The binder covers a lysine-rich face of the target, where long, positively charged side chains frame smaller greasy patches, and it also reaches the target's C-terminal end. The target is the remorin C-terminal domain-containing protein from Paniceae, shown here as a sequence that may be one domain of it. The binder is an 80-residue minibinder built from three helices.

Target sequence: MMERFLEIRTKQAEDEAKQLARENEAREKESRKKEARDKEAAKGDEFSIKRCISVINTMEVTKQEKTKAYAIFTKSKENRETFICASEQDQESALIWIRNEMA
Starting binder sequence: SSIEDILADIAEERRKQDDPDELIEAIDDLEDILEEIKAEVEDDDDDDEEDREFIKALEAMIEVLEEVLEEKIEEKEEQS

Structure prediction before any mutation:
Amino acid sequence: MMERFLEIRTKQAEDEAKQLARENEAREKESRKKEARDKEAAKGDEFSIKRCISVINTMEVTKQEKTKAYAIFTKSKENRETFICASEQDQESALIWIRNEMA
Amino acid sequence: SSIEDILADIAEERRKQDDPDELIEAIDDLEDILEEIKAEVEDDDDDDEEDREFIKALEAMIEVLEEVLEEKIEEKEEQS
């Protein structure tokens, strides 16, 4: 009886320690996210994923095309730079380029 | 290219990057966008399969980036 009670108390303490460790990892991850957000604001967002998404959302694309476009923007900064620069020339050029990347 | 092919390319390309802060930035951007899309879908009365697939794809993109980020953090800790 007493040995089982002590084993249960020990297991509970181990589980609590593991949970605290996970909570600390989550807190550290959130702190790193806040630091990265502040750094991004300092750099500006000319070629950010959000910028590219804002631009493509003004265009007539299907949801399936939008899905692939978001992934293309997520893949690399070079893709984002090309899309933004093309869209500054004209909207149709940007659409042709991104649709070719989807193919 | 299918969305699955592009997702695999994301993992490969992002692993070449050395800066975890860029991965964190991308994750934050996608999470913000995902939250906005979920709110819009919730307000829409239609239960649209395309909306569900779109959300799943965004979640997959975030998962891919988080996996690469975890690899980068682990590598950095081993170098310490």

In the starting design, helix 1 of the binder lays Ile3, Ile6 and Ile10 along target residues Thr67, Lys68, Ala71, Thr74 and Lys75, while binder Asp9 pairs with target Lys75. Helix 2 sets Asp29, Asp32 and Ile33 against target Lys50, and Ile33 also reaches target Ile53. Helix 3 brings Phe54, Leu58, Met61 and Leu65 onto the stretch from target Lys63 to Thr74, centered on Tyr70, with binder Asp51 paired to Lys63. At the binder's N-terminus, Ser1 hydrogen-bonds to target Lys68, Met102 and Ala103. Every structure here, and every verdict on binding, comes from computation; nothing has been measured.

The first variant is I10E+E25N. In the incumbent, Ile10 on helix 1 packs against target Ala71, Thr74 and Lys75, and Glu25 on helix 2 sits near target Glu40, a like charge. Mutant I10E+E25N: the target binding is predicted to be greatly diminished, and the incumbent stays. The model no longer settles on a dependable arrangement, so new contacts cannot be read. A likely contributor is the charge placed where Ile10 made nonpolar contact, but the pair does not separate the two mutations.

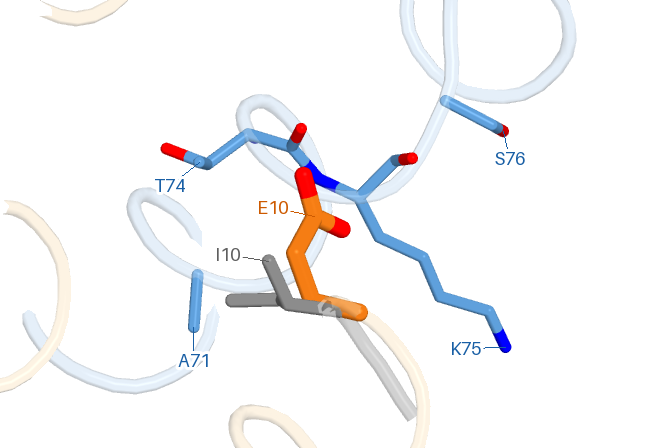
I10E laid onto the earlier design's pose, with the old side chain in gray, the new one in orange and target residues Ala71, Thr74, Lys75 and Ser76 in blue. Dashes in these pictures mark polar contacts in a single prediction; only those that persist from model to model count as bonds in the text.

The next variant is E50D, at the start of helix 3, where Glu50 only grazes target Lys63. According to the prediction, the E50D variant binds the target about as well as the incumbent, which is kept. Asp50 makes the same light contact, and binder Glu25 now lies near target Asp45, another like charge. Keeping the acid while shortening its side chain probably changes little at so peripheral a contact.

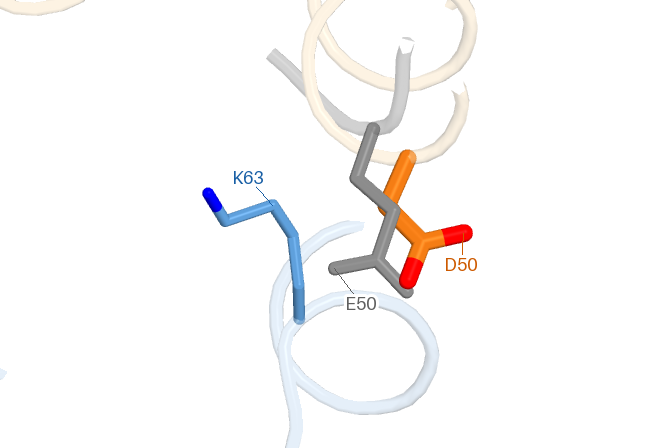
E50D beside target Lys63.

E31W replaces an acid on helix 2 that has no steady contact with the target. It is the E31W variant whose binding is assessed here, and that binding is predicted to be on par with the incumbent's, so the incumbent remains. Trp31 finds no steady contact either. A large aromatic ring presumably adds little where it has no target surface to cover.

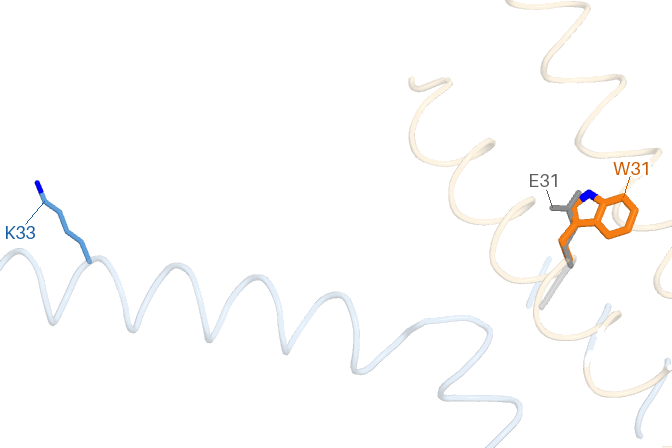
E31W, with target Lys33 drawn nearby.

E50Q returns to the edge of helix 3 and the light contact between Glu50 and target Lys63. The predicted effect of E50Q on binding is neutral, and the incumbent is retained. Gln50 touches Lys63 just as lightly. The negative charge at this position therefore seems to contribute little in this design.

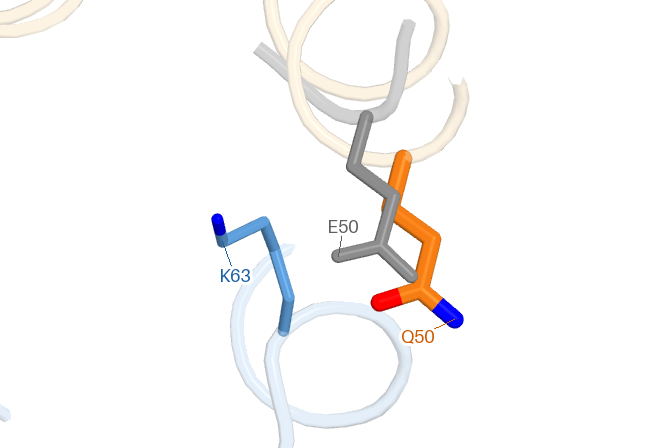
E50Q beside target Lys63.

D29R changes a helix 2 residue that packs against target Lys50. Mutant D29R: the target binding is predicted to be greatly diminished, and the incumbent stays. No reliable placement of the binder emerges, so the fate of the individual contact is unknown. The likely problem is charge: Asp29 suits a neighboring lysine, whereas arginine brings a second positive charge toward it.

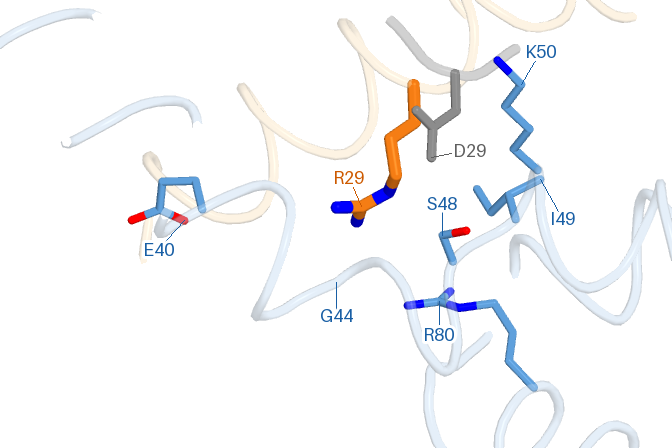
D29R, with target residues Glu40, Gly44, Ser48, Ile49, Lys50 and Arg80 drawn.

L58V trims a helix 3 side chain that packs on target Tyr70. According to the prediction, the L58V variant binds the target better than the incumbent, and it becomes the new incumbent. Val58 meets Tyr70 more lightly than Leu58 did, and a backbone hydrogen bond between binder Ser1 and target Ala103 disappears. These contacts do not explain the gain; they show only that a smaller nonpolar side chain is accepted here.

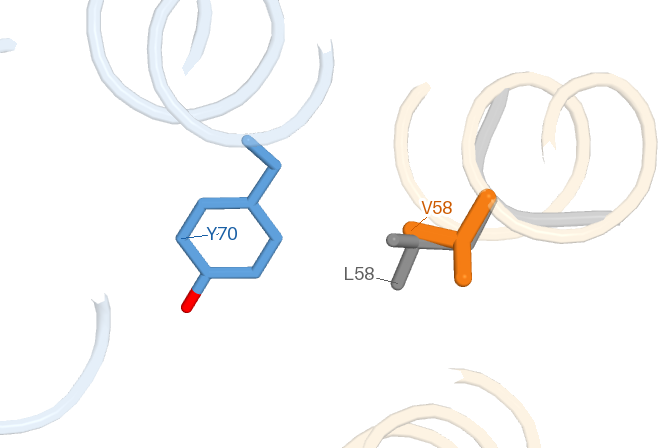
L58V beside target Tyr70.

I6L+F54L builds on Val58. Ile6 on helix 1 packs against target Lys68 and Ala71; Phe54 on helix 3 covers target Lys63, Lys66, Thr67 and Tyr70. It is the I6L+F54L variant whose binding is assessed here, and that binding is predicted to be stronger than the incumbent's, so both mutations are carried forward. Leu6 keeps the contacts of Ile6, while Leu54 retains only Thr67 and Tyr70. Around target Lys63, binder Asp48 now forms a salt bridge and Glu50 packs more firmly. One plausible reading is that giving up the bulky ring leaves Lys63 freer to meet these acids, though the separate contributions of the two mutations remain unknown.

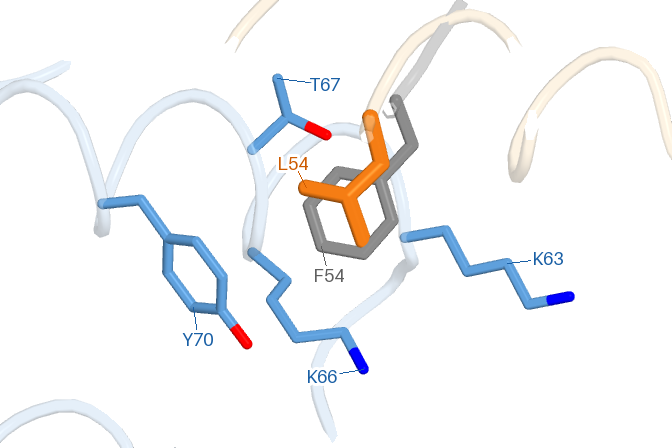
F54L, with target residues Lys63, Lys66, Thr67 and Tyr70 drawn.

A26E enlarges a small helix 2 residue that only brushes target Ile49. The predicted effect of A26E on binding is neutral, and the incumbent with Leu6, Leu54 and Val58 stays. Glu26 packs on Ile49 and forms a salt bridge with target Arg80, while binder Leu30 also comes to rest on Ile49. The opposite charges are compatible, yet the additional contacts bring no predicted gain.

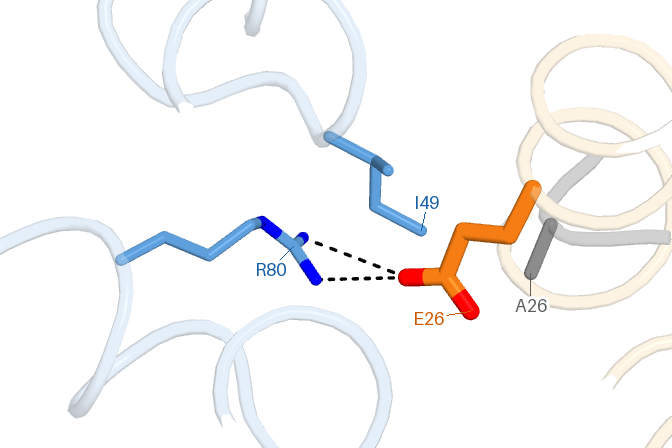
A26E, with target residues Ile49 and Arg80 drawn.

I10F+L54F places aromatic rings on two helices. Ile10 packs on target Ala71, Thr74 and Lys75, and Leu54 on Thr67 and Tyr70. Mutant I10F+L54F: the target binding is predicted to be greatly diminished, and the incumbent is kept. Phe10 loses Ala71, whereas Phe54 gains Lys66. Binder Asp29 picks up Ile49, but Ser1 loses its hydrogen bond to Ala103, Asp9 its packing on Lys75, and Asp48 its salt bridge with Lys63. The added bulk may disturb the fit around it, although the pair cannot show which ring matters more.

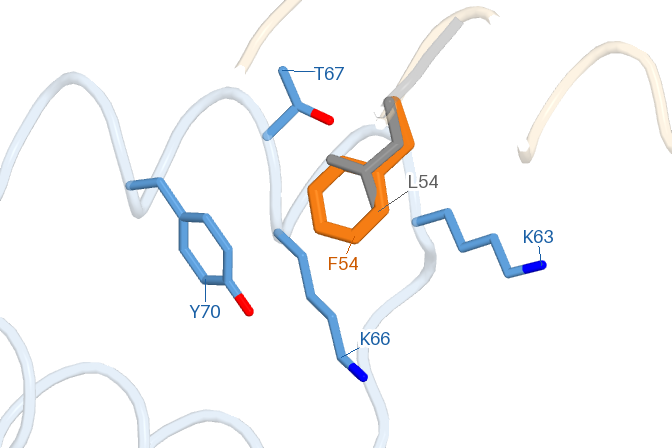
L54F, with the old binder laid onto the new pose and target residues Lys63, Lys66, Thr67 and Tyr70 drawn.

S1Y+E25D alters the N-terminus and helix 2. The backbone of Ser1 hydrogen-bonds to target Lys68 and Met102, and its side chain to the backbone of Ala103; Glu25 lightly touches target Lys43. According to the prediction, the S1Y+E25D variant binds the target far worse than the incumbent, which remains in place. Tyr1 keeps only the Lys68 hydrogen bond, and Asp25 has no steady contact. Tyrosine's much larger side chain may not fit the terminal site as serine does, but the shorter acid at position 25 changes at the same time.

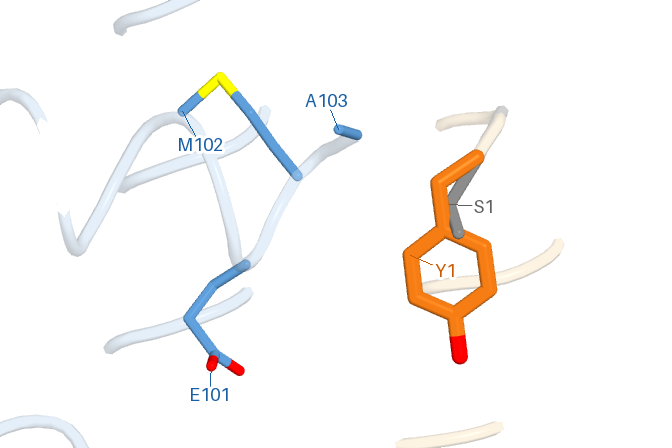
S1Y, with target residues Glu101, Met102 and Ala103 drawn.

E13A+A57S combines a helix 1 change with one on helix 3. Glu13 packs on target Lys75 but also lies near target Glu78, a like charge; Ala57 just reaches target Thr67. It is the E13A+A57S variant whose binding is assessed here, and that binding is predicted to be much weaker than the incumbent's, so the incumbent stands. The binder shifts on the target, and neither Ala13 nor Ser57 keeps a steady contact. The contacts alone do not reveal which mutation prompts the shift.

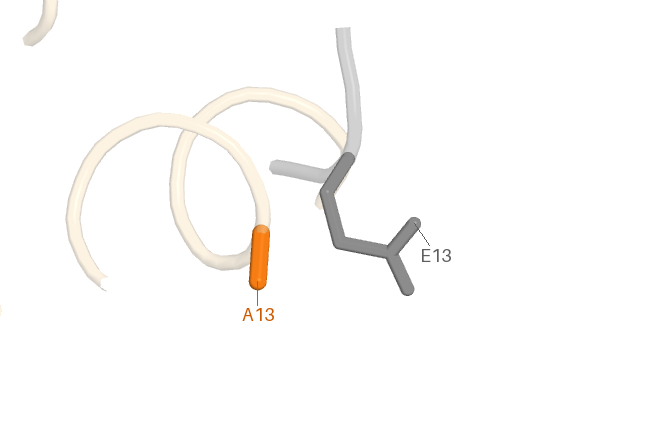
E13A, with the old binder laid onto the new pose and no target residue close enough to be drawn.

D9E lengthens an acid on helix 1 that packs on target Lys75. The predicted effect of D9E on binding is neutral, and the incumbent is unchanged. Glu9 still packs on Lys75 and now forms a salt bridge with it. Either acid suits the lysine's positive charge, and the regained salt bridge carries no visible benefit.

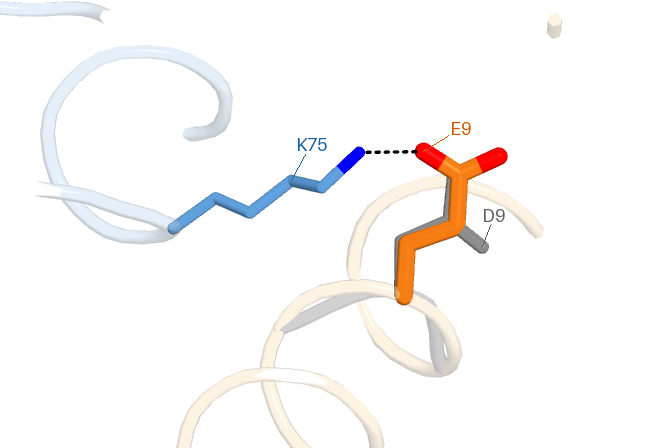
D9E, with the old binder laid onto the new pose beside target Lys75.

S1N+I33Q pairs the N-terminal residue, with its hydrogen bonds to target Lys68, Met102 and Ala103, with Ile33 on helix 2, which packs on target Lys50 and Ile53. Mutant S1N+I33Q: the target binding is predicted to be diminished, and the incumbent stays. Asn1 preserves all of Ser1's listed hydrogen bonds, while Gln33 keeps Ile53 but loses Lys50. The polar replacement for isoleucine is the more visible disturbance, though the pair leaves the cause unproven.

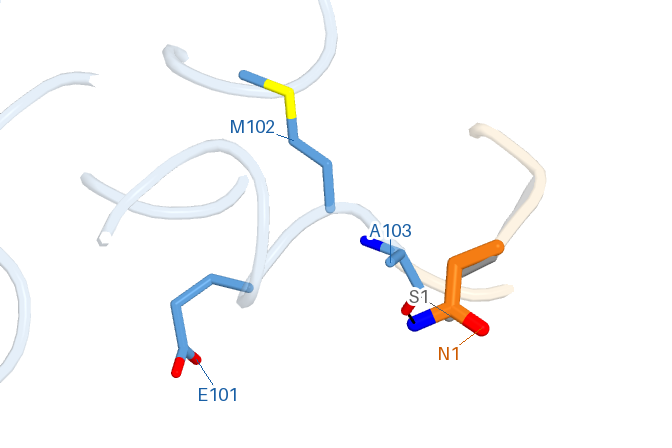
S1N, with the old binder laid onto the new pose and target residues Glu101, Met102 and Ala103 drawn.

A26E+E50D joins two helix positions: Ala26, which brushes target Ile49, and Glu50, which now packs on target Lys63. According to the prediction, the A26E+E50D variant binds the target no differently from the incumbent, which is retained. Glu26 again packs on Ile49 and pairs with Arg80, and Leu30 again reaches Ile49. Asp50 keeps its place on Lys63, where Asp51 also packs. As both sites keep chemistry compatible with their neighbors, the tolerance is unsurprising.

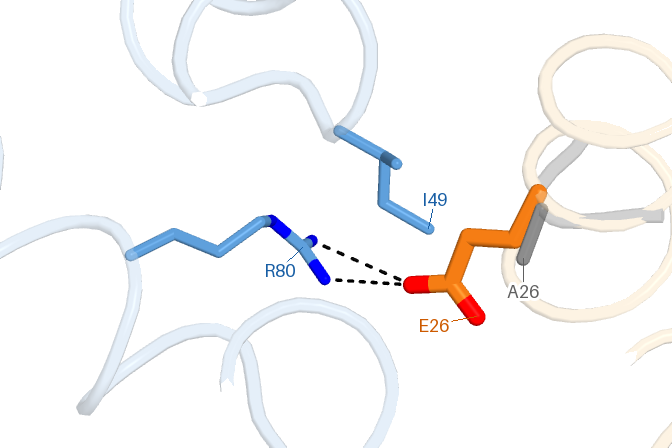
A26E in the paired variant, with target residues Ile49 and Arg80 drawn.

E13A+E59Q changes Glu13, which packs on target Lys75 near the like charge of Glu78, and Glu59 on helix 3, which has no steady target contact. It is the E13A+E59Q variant whose binding is assessed here, and that binding is predicted to be on par with the incumbent's, so nothing is carried forward. Ala13 still packs on Lys75, and Gln59 remains without steady contact. The small nonpolar residue at position 13 is thus tolerated in this pairing, which makes E13A less likely to be the whole reason for the earlier loss alongside A57S.

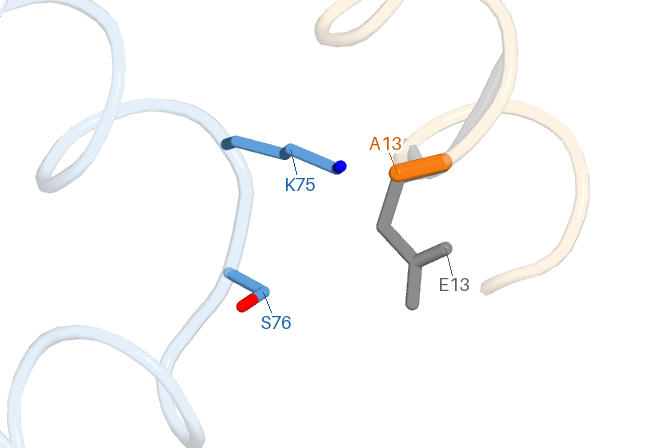
E13A, with target residues Lys75 and Ser76 drawn.

E50D is now tried alone in the incumbent, where Glu50 packs on target Lys63. The predicted effect of E50D on binding is neutral, and the incumbent remains. Asp50 holds the contact, and neighboring Asp51 adds packing on Lys63. The shorter acid still offers a negative charge to the lysine, which likely explains why it is accepted.

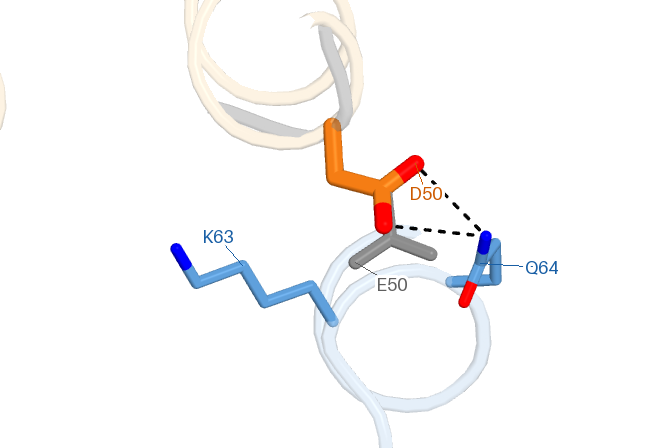
E50D, with the old binder laid onto the new pose and target residues Lys63 and Gln64 drawn.

D9E+E50D swaps acid for acid at two lysine contacts: Asp9 against target Lys75, and Glu50 against target Lys63. Mutant D9E+E50D: the target binding is predicted to be preserved, and the incumbent stays. Glu9 packs on Lys75 and forms a salt bridge, while Asp50 keeps its packing on Lys63. Charge is conserved at both sites, and the change in side-chain length appears to matter little.

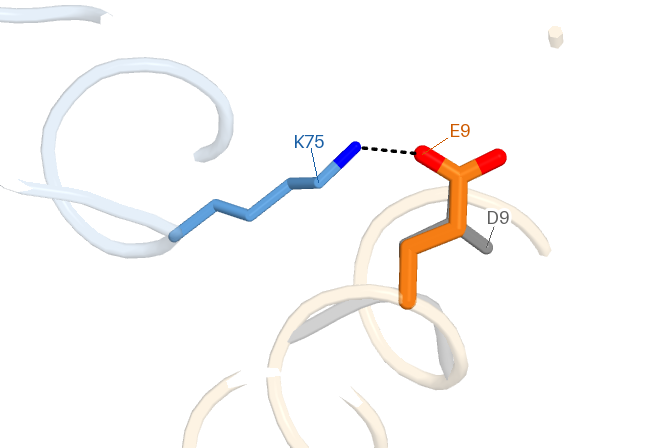
D9E in the paired variant, with the old binder laid onto the new pose beside target Lys75.

E50Q+D51N removes two negative charges near target Lys63, on which Glu50 packs and with which Asp51 forms a salt bridge. According to the prediction, the E50Q+D51N variant binds the target about as well as the incumbent, which is kept. Gln50 still packs on Lys63, and Asn51 replaces the salt bridge with a hydrogen bond; the salt bridge from Asp48 is lost. Polar contact appears to be an adequate substitute for charge here.

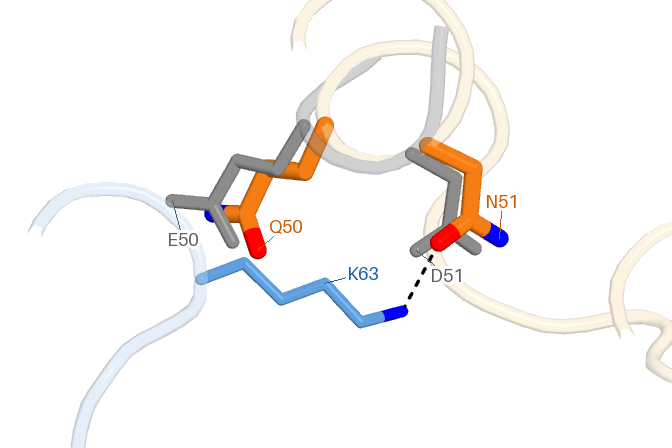
E50Q+D51N, with the old binder laid onto the new pose beside target Lys63.

The best design overall is therefore the starting binder carrying I6L+F54L+L58V, and its predicted binding is far better than that of the start.

Final binder sequence: SSIEDLLADIAEERRKQDDPDELIEAIDDLEDILEEIKAEVEDDDDDDEEDRELIKAVEAMIEVLEEVLEEKIEEKEEQS

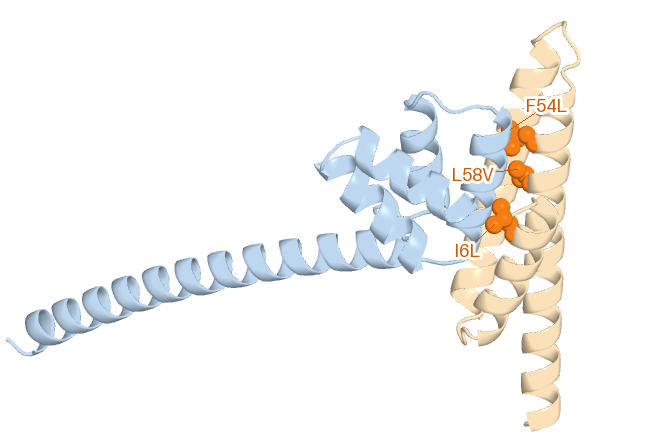
The whole final complex, with the target in pale blue, the binder in pale orange and the side chains that differ from the start as orange spheres.

For this target, the predictions favor a nonpolar core edged with acids. On helix 1, Ile3, Leu6 and Ile10 cover the stretch from target Thr67 to Lys75. On helix 3, Leu54, Val58, Met61 and Leu65 cover target Thr67, Tyr70, Ala71 and Thr74. Moderate aliphatic side chains look suitable here: valine at position 58 helps on its own, while leucine at positions 6 and 54 helps as a pair. Position 10 should probably stay aliphatic, since both variants that replace Ile10 fare far worse, though each carries a second mutation. Bulkier rings at positions 10 and 54 together are best avoided.

Around that core, the target's lysines call for acidic or at least polar partners. Asp29 and Asp32 face Lys50, and arginine at position 29 is the clearest change to avoid. Position 9 accepts either acid against Lys75. Near Lys63, position 50 tolerates aspartate or glutamine, and the paired result suggests that position 51 can also lose its charge. Ile33 is best kept nonpolar, and Ser1 is a sensible choice for the C-terminal end of the target, although the evidence at both positions comes from paired mutations. Finally, extra contacts are not a goal in themselves: Glu26 gains a salt bridge without predicted benefit, while Val58 improves the prediction with a lighter touch.